Student: The target is an ANTAR domain-containing protein from Aneurinibacillus danicus, possibly just one domain of it.

Its sequence: MDMTKEIHQLKIRLKERKVIDKAKEILAELKNISLAEAYQMLRLKAMSDRQSIETVSRSIVTAYDLIQIEKGKSKNHS

The starting antibody Fv: VH: EVQLVESGGGLVQPGGSLRLSCAASGFTNKYIILDWVRQAPGKGLEWVADVNVSTLSTIYNQRFKGRFTLSVDRSKNTLYLQMNSLRAEDTAVYYCARIDVKTMSLVYWGQGTLVTVSS VL: DIQMTQSPSSLSASVGDRVTITCKASQDIYDDLAWYQQKPGKAPKLLIYSASSLQTGVPSRFSGSGSGTDFTLTISSLQPEDFATYYCQQDFQLPFTFGQGTKVEIK

The two are predicted to dock like this:
């Protein structure tokens, strides 16, 4: 197996794992709950919607990044 | 208390069709996800498909290439598995099971119904 | 699809023995692993959910550990009713997949 292909596959998997972890941290912060409770919320939403937990997580991270861009703009002007 | 009773199993020839039923009781109307899991004789467990009964969203194991279809009759609290173009390798005990919200795991199982696909 | 690999495929043990069964996932599934017990002619029965949580009504001699890709089911003191086949299952993503099973037999 090409070592370059193996490294590429690993980078993809790490990126996906990070999005779930980011979503947990965002939910825990925003809702003032534990990381375990935040993960439970992600699983429940994924199960209810019949979507992957990665898809749910990506939506949360994307929405949070938009909010943080707004905060960054306010911080830069202040 | 949740109870699941499968029926509709039997002997069918290759290429034939069969519809399995799972009569379910003890539901709440929230987060009811029903599954079909099968087990070939002497073999392990294989997930077939599930449905969220509230939304009717279904997911299938791609291994079955569209030969199997779920449907739900809410008025009868019954899940159906329509199996078409049956093959010998579809011979198995078919279990109806339900995910428990607390555990998010398959807590409730029926006793299974045997499907035999043979000439 | 996430492949689940159990070890061993079978084992022989005596009543009172400590039994350990392992399960390896082909990718990180966090703690989203369940263990089931199945006796001949019966439906599977949930023992452990979320890798380490004991299901209601399951004896405390059963325990689960691990996270990520490597998981273990332990029976601390095997009883006559524990001779069965054990399956791990990931419930992290669809399609849900099971290990091939571990048959625990009386020595």
């Amino acid at each position: 197996m090409d070592m370059t292909k193996e490294i590429h596959q690993l980078k993809i998997r790490l990126k996906e794992r990070k999005v779930i972890d980011k979503a947990k941290e965002i939910l825990a912060e925003l809702k003032n709950i534990s990381l375990a409770e935040a993960y439970q919320m992600l699983r429940l939403k994924a199960m209810s919607d019949r979507q992957s937990i990665e898809t749910v997580s990506r939506s949360i991270v994307t929405a949070y990044d938009l909010i943080q861009i707004e905060k960054g703009k306010s911080k830069n002007h202040s | 208390e949740v109870q699941l009773v499968e029926s509709g199993g039997g002997l069918v020839q290759p290429g034939g069709s069969l519809r399995l039923s799972c009569a379910a009781s003890g539901f709440t109307n929230k987060y009811i996800i029903l599954d079909w899991v099968r087990q070939a004789p002497g073999k392990g467990l294989e997930w077939v498909a599930d449905v969220n009964v509230s939304t009717l969203s279904t997911i299938y194991n791609q291994r079955f290439k569209g030969r199997f279809t779920l449907s739900v009759d809410r008025s009868k609290n019954t899940l159906y598995l329509q199996m078409n173009s049956l093959r010998a390798e579809d011979t198995a005990v078919y279990y109806c099971a339900r995910i428990d919200v607390k555990t998010m795991s398959l807590v409730y199982w029926g006793q299974g119904t045997l499907v035999t696909v043979s000439s | 699809d996430i492949q689940m690999t159990q070890s061993p495929s079978s084992l022989s043990a005596s009543v009172g023995d400590r039994v350990t069964i392992t399960c390896k996932a082909s990718q990180d599934i966090y703690d989203d692993l369940a263990w089931y017990q199945q006796k001949p002619g019966k439906a599977p029965k949930l023992l452990i959910y979320s890798a380490s949580s004991l299901q209601t009504g399951v004896p405390s001699r059963f325990s689960g550990s691990g996270s990520g890709t490597d998981f273990t089911l332990t029976i601390s003191s095997l009883q006559p009713e524990d001779f069965a086949t054990y399956y791990c299952q990931q419930d992290f993503q669809l399609p849900f997949t099971f290990g091939q099973g571990t048959k625990v037999e009386i020595k």

Where is the site?

Tutor: On a mostly helical surface that includes Arg17, Tyr39, Arg43 and Met47, with Arg50 in a loop. All structures and binding outcomes here are predictions, with no measurements behind them. HC and LC mark the binder's heavy and light chains, each numbered sequentially; unmarked residues are the target's.

Student: Tell me whether HC Ile33Val, Asp50Tyr, Asn52Ile and Ile99Leu affect binding.

Tutor: They seem to: predicted binding weakens. Neither the start nor this candidate docks convincingly, so contacts cannot say why.

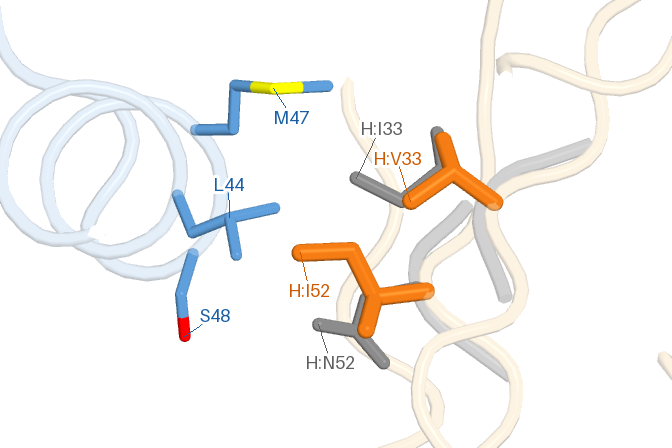
HC Asn52Ile and Ile33Val near Leu44, Met47 and Ser48, the old binder overlaid on the new pose, with old side chains gray, new ones orange and target residues blue. These views use one predicted model apiece and draw its polar contacts as dashes; some don't hold up in repeat predictions, and the text doesn't count them.

Student: Would HC Tyr31Leu, Ser57Met and Met104Thr with LC Asp28Leu outcompete the start?

Tutor: No, the candidate is predicted to lose, again with no reliable pose to interpret.

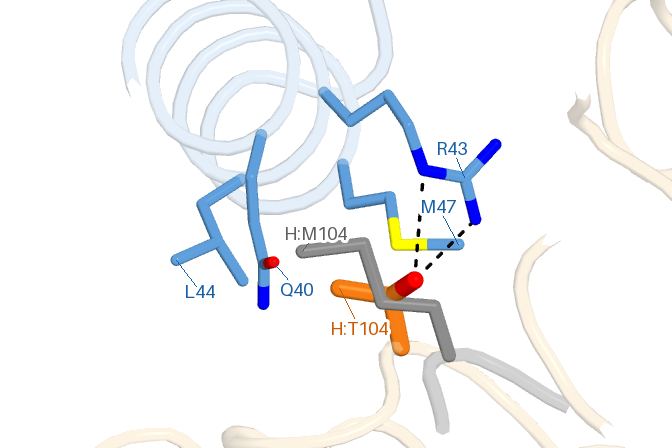
HC Met104Thr near Arg43, Leu44 and Met47.

Student: If HC Ile33Leu and Asp50Ser with LC Tyr30Trp and Asp32Leu were the only differences, would binding remain the same?

Tutor: No, it is expected to decrease. The binder's placement stays uncertain.

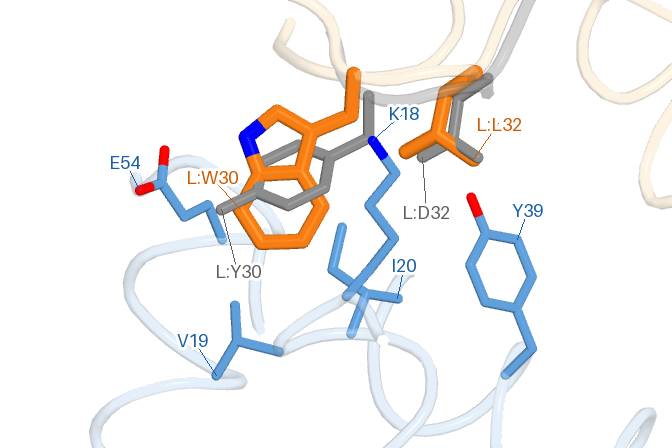
LC Tyr30Trp and Asp32Leu near Ile20 and Tyr39, the old binder overlaid on the new pose.

Student: Would ordering HC Asn52His and Ile59Pro give me a better binder?

Tutor: No, a worse one, by prediction. Proline may constrain CDR-H2, but no dependable structure supports that guess.

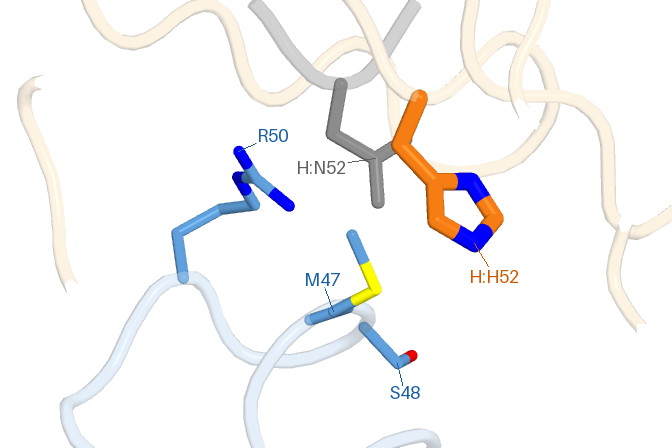
HC Asn52His near Met47, Ser48 and Arg50.

Student: How do HC Thr55Tyr and LC Asp32Val look?

Tutor: Poor; modelled binding deteriorates, and the pose remains unsettled. The start is still the parent sequence.

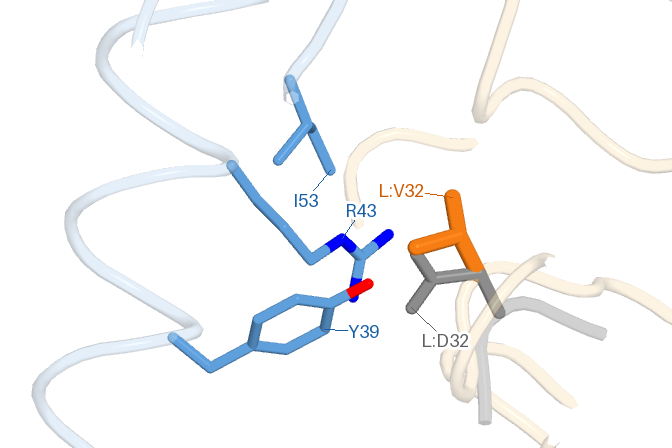
LC Asp32Val near Tyr39, Arg43 and Ile53.

Student: Tell me whether HC Asn52Lys and LC Asp31Ile affect binding.

Tutor: They seem to: predicted binding improves greatly, and a credible pose appears. HC Lys52, in CDR-H2, hydrogen-bonds to Ser48, including its backbone, while LC Ile31, in CDR-L1, rests against Tyr39. Lysine offers a donor with long reach, and isoleucine probably suits an aromatic ring better than aspartate does. Neither is tested alone; together they make the new parent sequence.

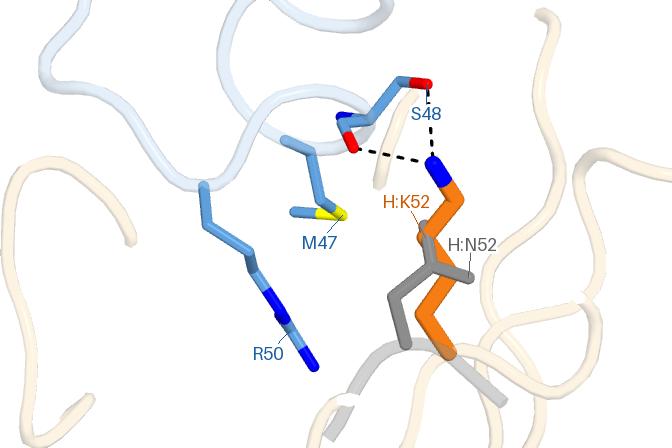
HC Asn52Lys near Met47, Ser48 and Arg50.

Student: Would HC Ser57Lys and Lys102Ile with LC Asp28Glu and Phe92Ile outcompete that parent?

Tutor: No, they are predicted to lose badly, with no trustworthy pose. In the parent, HC Ser57 hydrogen-bonds to Arg50, HC Lys102 grazes Gln40, LC Asp28 forms a salt bridge with Arg17, and LC Phe92 lies against Ile53. A lysine beside Arg50 may be repelled, though any of the four could matter.

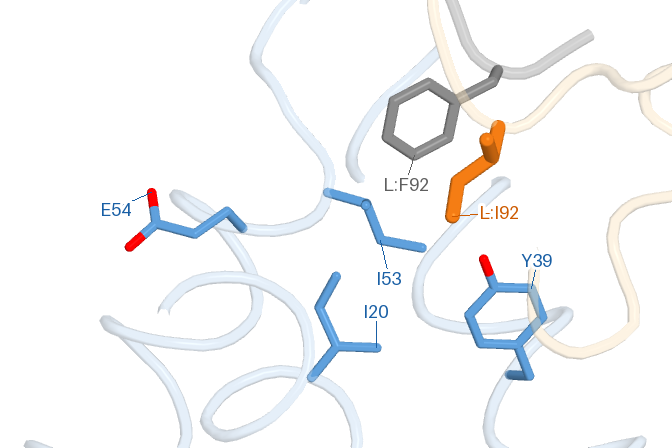
LC Phe92Ile near Ile20, Tyr39 and Ile53.

Student: With HC Val101Tyr and LC Tyr30Thr, Asp32Lys and Phe92Leu, would binding remain the same?

Tutor: No, computed binding falls sharply and docking becomes unreliable. The parent's HC Val101 touches Leu44, LC Asp32 hydrogen-bonds to Tyr39, and LC Tyr30 covers Arg17, Ile20 and Tyr39 while hydrogen-bonding to Asp21 and Lys24. Threonine may cover too little, and lysine brings positive charge to an arginine-rich surface.

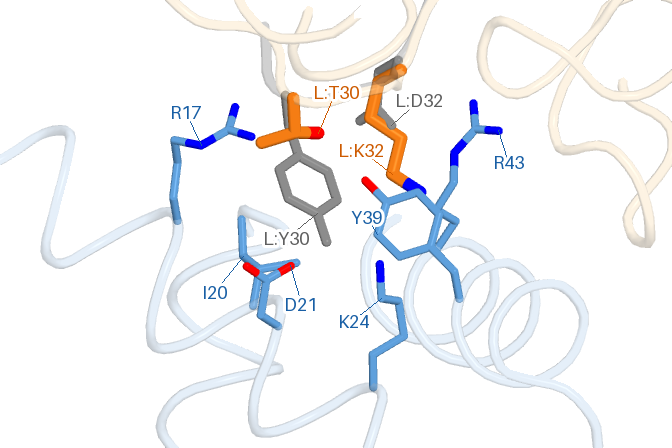
LC Tyr30Thr and Asp32Lys, overlaid on the earlier pose, near Arg17, Ile20, Tyr39 and Arg43.

Student: Would ordering LC Tyr49Phe and Ser50His give me a better binder?

Tutor: No, a much worse one in the predictions. Framework residue LC Tyr49 leans on Gln40, which phenylalanine hardly reaches. LC Ser50, in CDR-L2, hydrogen-bonds to Gln40 and Arg43, whereas histidine sits against Tyr39. Arg43 gains a salt bridge with LC Asp32 but loses backbone hydrogen bonds from HC Thr103 and HC Met104. The bulkier histidine may disturb this polar network.

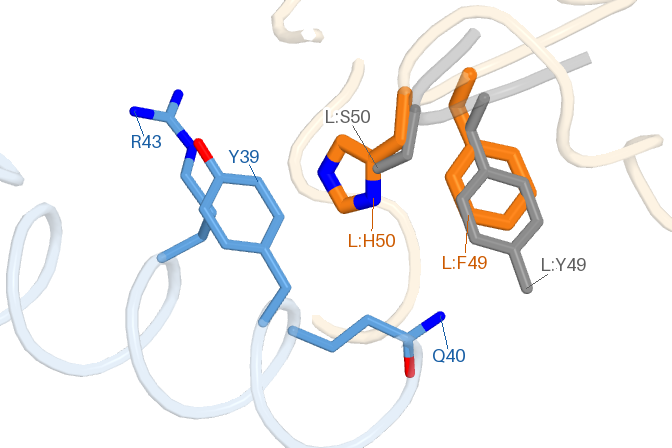
LC Ser50His and Tyr49Phe near Tyr39, Gln40 and Arg43.

Student: How do LC Ile31Leu and Phe92Leu look?

Tutor: Poor; expected binding deteriorates. LC Leu31 only brushes Tyr39 and Lys24, and LC Leu92, in CDR-L3, only brushes Ile53. Both positions stay hydrophobic yet pack more loosely, which suggests shape matters.

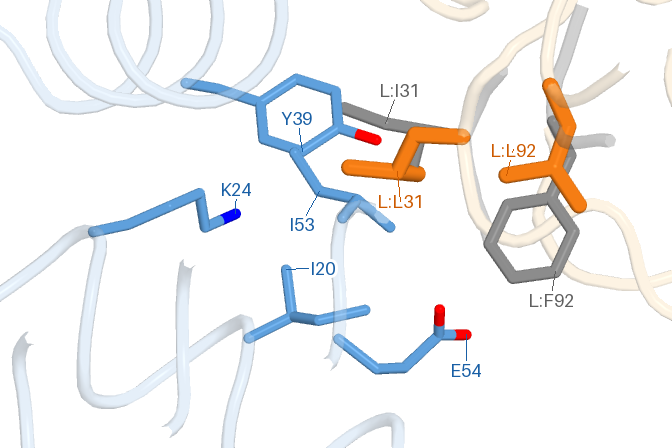
LC Phe92Leu and Ile31Leu near Lys24, Tyr39 and Ile53.

Student: Tell me whether LC Asp28His and Phe92Arg affect binding.

Tutor: They seem to: predicted binding weakens greatly. LC His28 still touches Arg17 but forms no salt bridge. LC Arg92 trades packing on Ile53 for a salt bridge with Glu54. The heavy chain gains contact with Arg50 but slips off Leu44. Apparently the new contacts do not repay the losses.

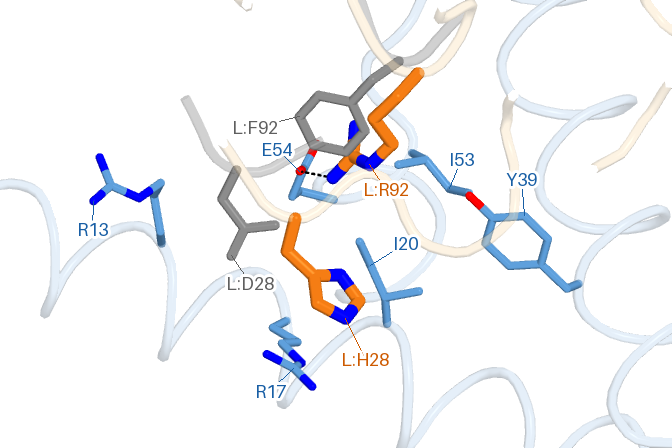
LC Phe92Arg and Asp28His near Arg17, Ile53 and Glu54.

Student: Would HC Ser57Asn and Ser105Thr with LC Tyr49Phe and Asp91His outcompete the parent?

Tutor: No, they are expected to lose heavily. HC Asn57 keeps the hydrogen bonds to Arg50, but HC Thr105 loses a faint touch on Arg43, and LC Phe49 again barely reaches Gln40. LC His91 replaces a salt bridge to Arg43 with a backbone hydrogen bond. LC Asp32 picks up a bridge there, so lost charge pairing is at most a partial explanation.

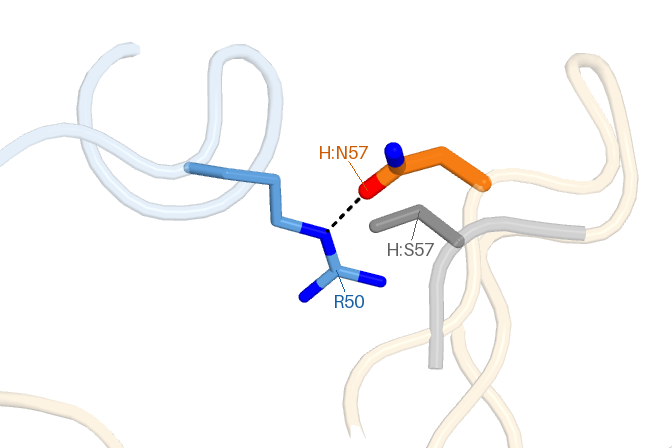
HC Ser57Asn beside Arg50.

Student: If LC Asp28Gly and Tyr30Trp were the only differences, would binding remain the same?

Tutor: No, modelled binding drops steeply, leaving no clear pose. Glycine cannot pair with Arg17, and tryptophan may be too bulky for the tyrosine's place by Ile20 and Tyr39.

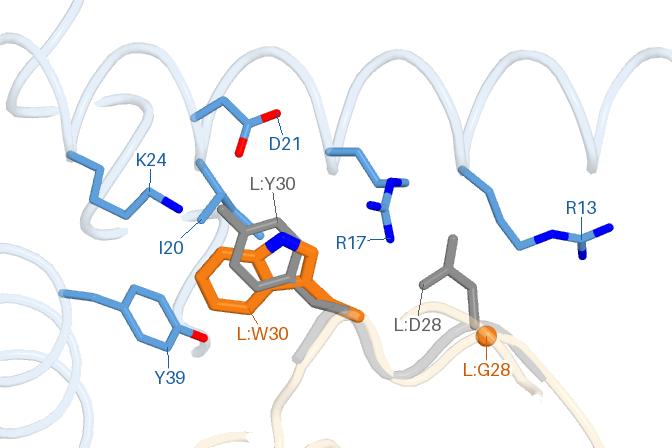
LC Tyr30Trp and Asp28Gly, overlaid on the earlier pose, near Arg17, Ile20 and Tyr39.

Student: Would ordering HC Val101Glu and LC Tyr30Ile give me a better binder?

Tutor: Yes, a better predicted binder, and the new parent sequence. LC Ile30 keeps the packing on Arg17, Ile20 and Tyr39, so the lost hydrogen bonds to Asp21 and Lys24 look dispensable. HC Glu101, in CDR-H3, merely grazes Leu44, though its charge may suit this basic surface. HC Lys52 and HC Ser57 now press against Arg50 and LC Gln27 against Arg13, while CDR-H3 loses backbone bonds to Arg43. The credit cannot be divided.

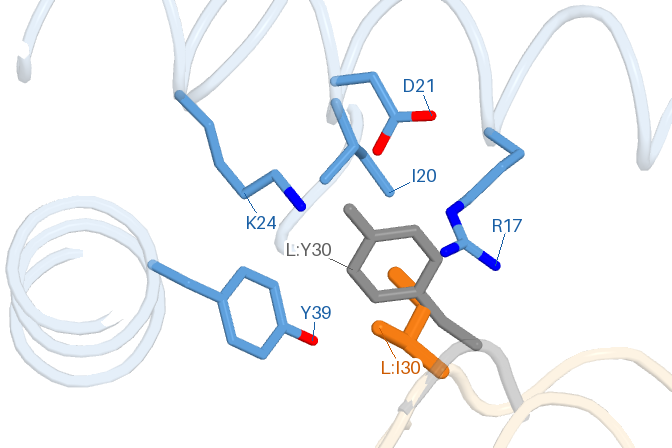
LC Tyr30Ile near Arg17, Ile20, Asp21, Lys24 and Tyr39.

Student: How do HC Thr58Gln and Glu101Thr with LC Gln27Lys and Asp28Gln look?

Tutor: Very poor; computed binding deteriorates sharply and the pose becomes doubtful. The two HC positions make only glancing contacts in the parent. Removing two acids, including Arg17's partner, and putting lysine where LC Gln27 meets Arg13 plausibly worsens the charge match.

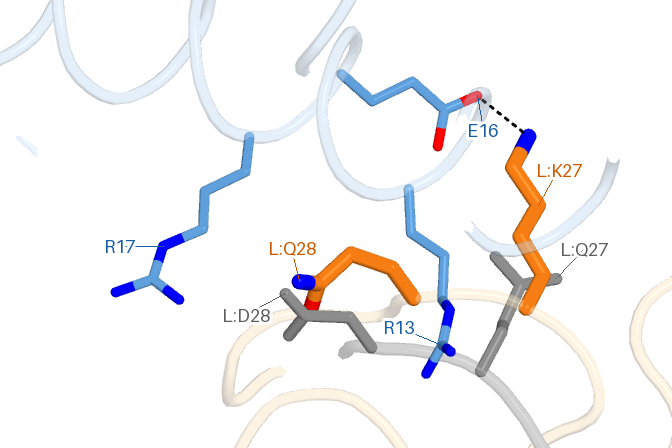
LC Asp28Gln and Gln27Lys near Arg13, Glu16 and Arg17.

Student: Tell me whether HC Tyr31Asn, Lys102Glu and Met104Leu with LC Leu94His affect binding.

Tutor: They seem to: predicted binding improves, and all four carry forward. HC Glu102 hydrogen-bonds through its backbone to Gln40, where the lysine had no lasting contact, and the charge reversal may also help. HC Leu104 nestles against Arg43, Leu44 and Met47, as methionine did. HC position 31 and LC position 94 make no stable contact before or after, so their part is unexplained.

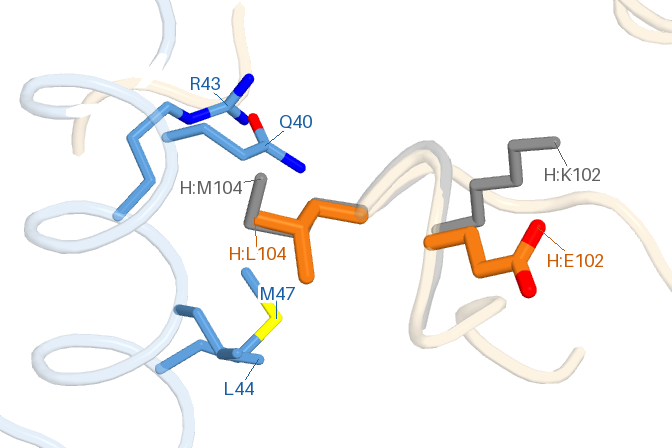
HC Met104Leu and Lys102Glu near Gln40, Arg43, Leu44 and Met47.

Student: Would HC Lys52Tyr and Leu104Asp with LC Ser50Asp and Asp91Glu outcompete this parent?

Tutor: No, they are predicted to lose by a wide margin, without a dependable pose. The substitutions remove the lysine that bonds to Ser48, put a charge where leucine meets Leu44 and Met47, and alter two polar partners of Arg43. Extra acid evidently does not help everywhere.

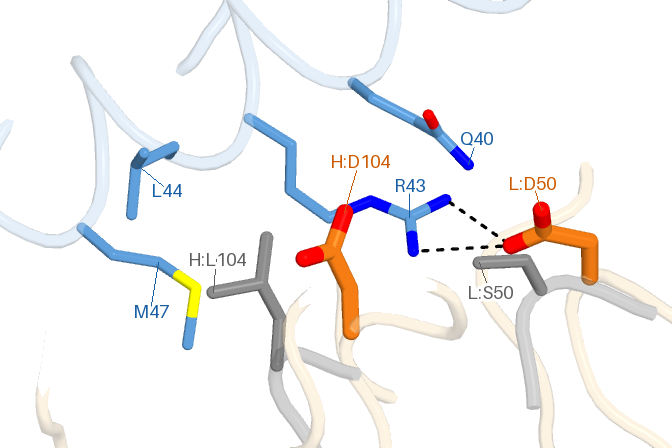
HC Leu104Asp and LC Ser50Asp near Gln40, Arg43, Leu44 and Met47.

Student: Which design comes out best?

Tutor: The current parent, with HC Tyr31Asn, Asn52Lys, Val101Glu, Lys102Glu and Met104Leu, plus LC Tyr30Ile, Asp31Ile and Leu94His. It is predicted to bind far better than the start, with a confidently modelled interface.

Its sequence: VH: EVQLVESGGGLVQPGGSLRLSCAASGFTNKNIILDWVRQAPGKGLEWVADVKVSTLSTIYNQRFKGRFTLSVDRSKNTLYLQMNSLRAEDTAVYYCARIDEETLSLVYWGQGTLVTVSS VL: DIQMTQSPSSLSASVGDRVTITCKASQDIIIDLAWYQQKPGKAPKLLIYSASSLQTGVPSRFSGSGSGTDFTLTISSLQPEDFATYYCQQDFQHPFTFGQGTKVEIK

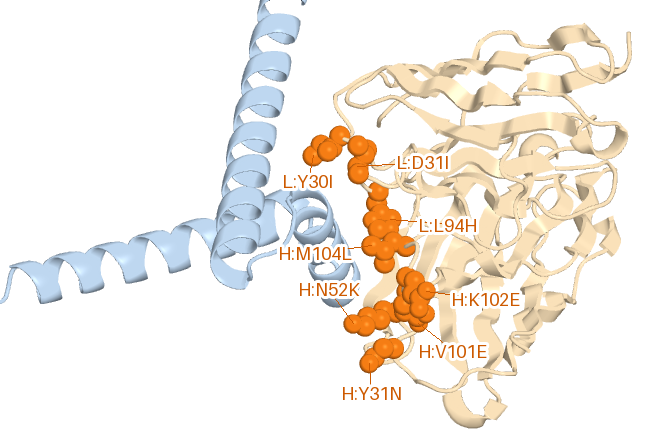
The final complex, target pale blue and binder pale orange, with side chains that differ from the start as orange spheres.

Student: So what does this target want from a binder?

Tutor: The predictions favor acids facing its arginines: LC Asp28 at Arg17, LC Asp32 and LC Asp91 at Arg43, and HC Asp50 at Arg50. They favor hydrogen-bonding partners too: HC Lys52 for Ser48, HC Ser57 for Arg50, LC Ser50 for Arg43, and the HC Glu102 backbone for Gln40.

The nonpolar patches call for well-fitted hydrophobic side chains. HC Ile33, HC Ile99 and HC Leu104 surround Met47, LC Ile30 and LC Ile31 meet Tyr39, and LC Phe92 covers Ile20 and Ile53.

Since substitutions always come in groups, the warnings are inferences. The predictions argue against replacing those aspartates or LC Phe92, enlarging LC Ser50, putting tryptophan at LC position 30, making HC position 104 polar, and adding lysine at HC position 57 or LC positions 27 and 32, close to the target's arginines.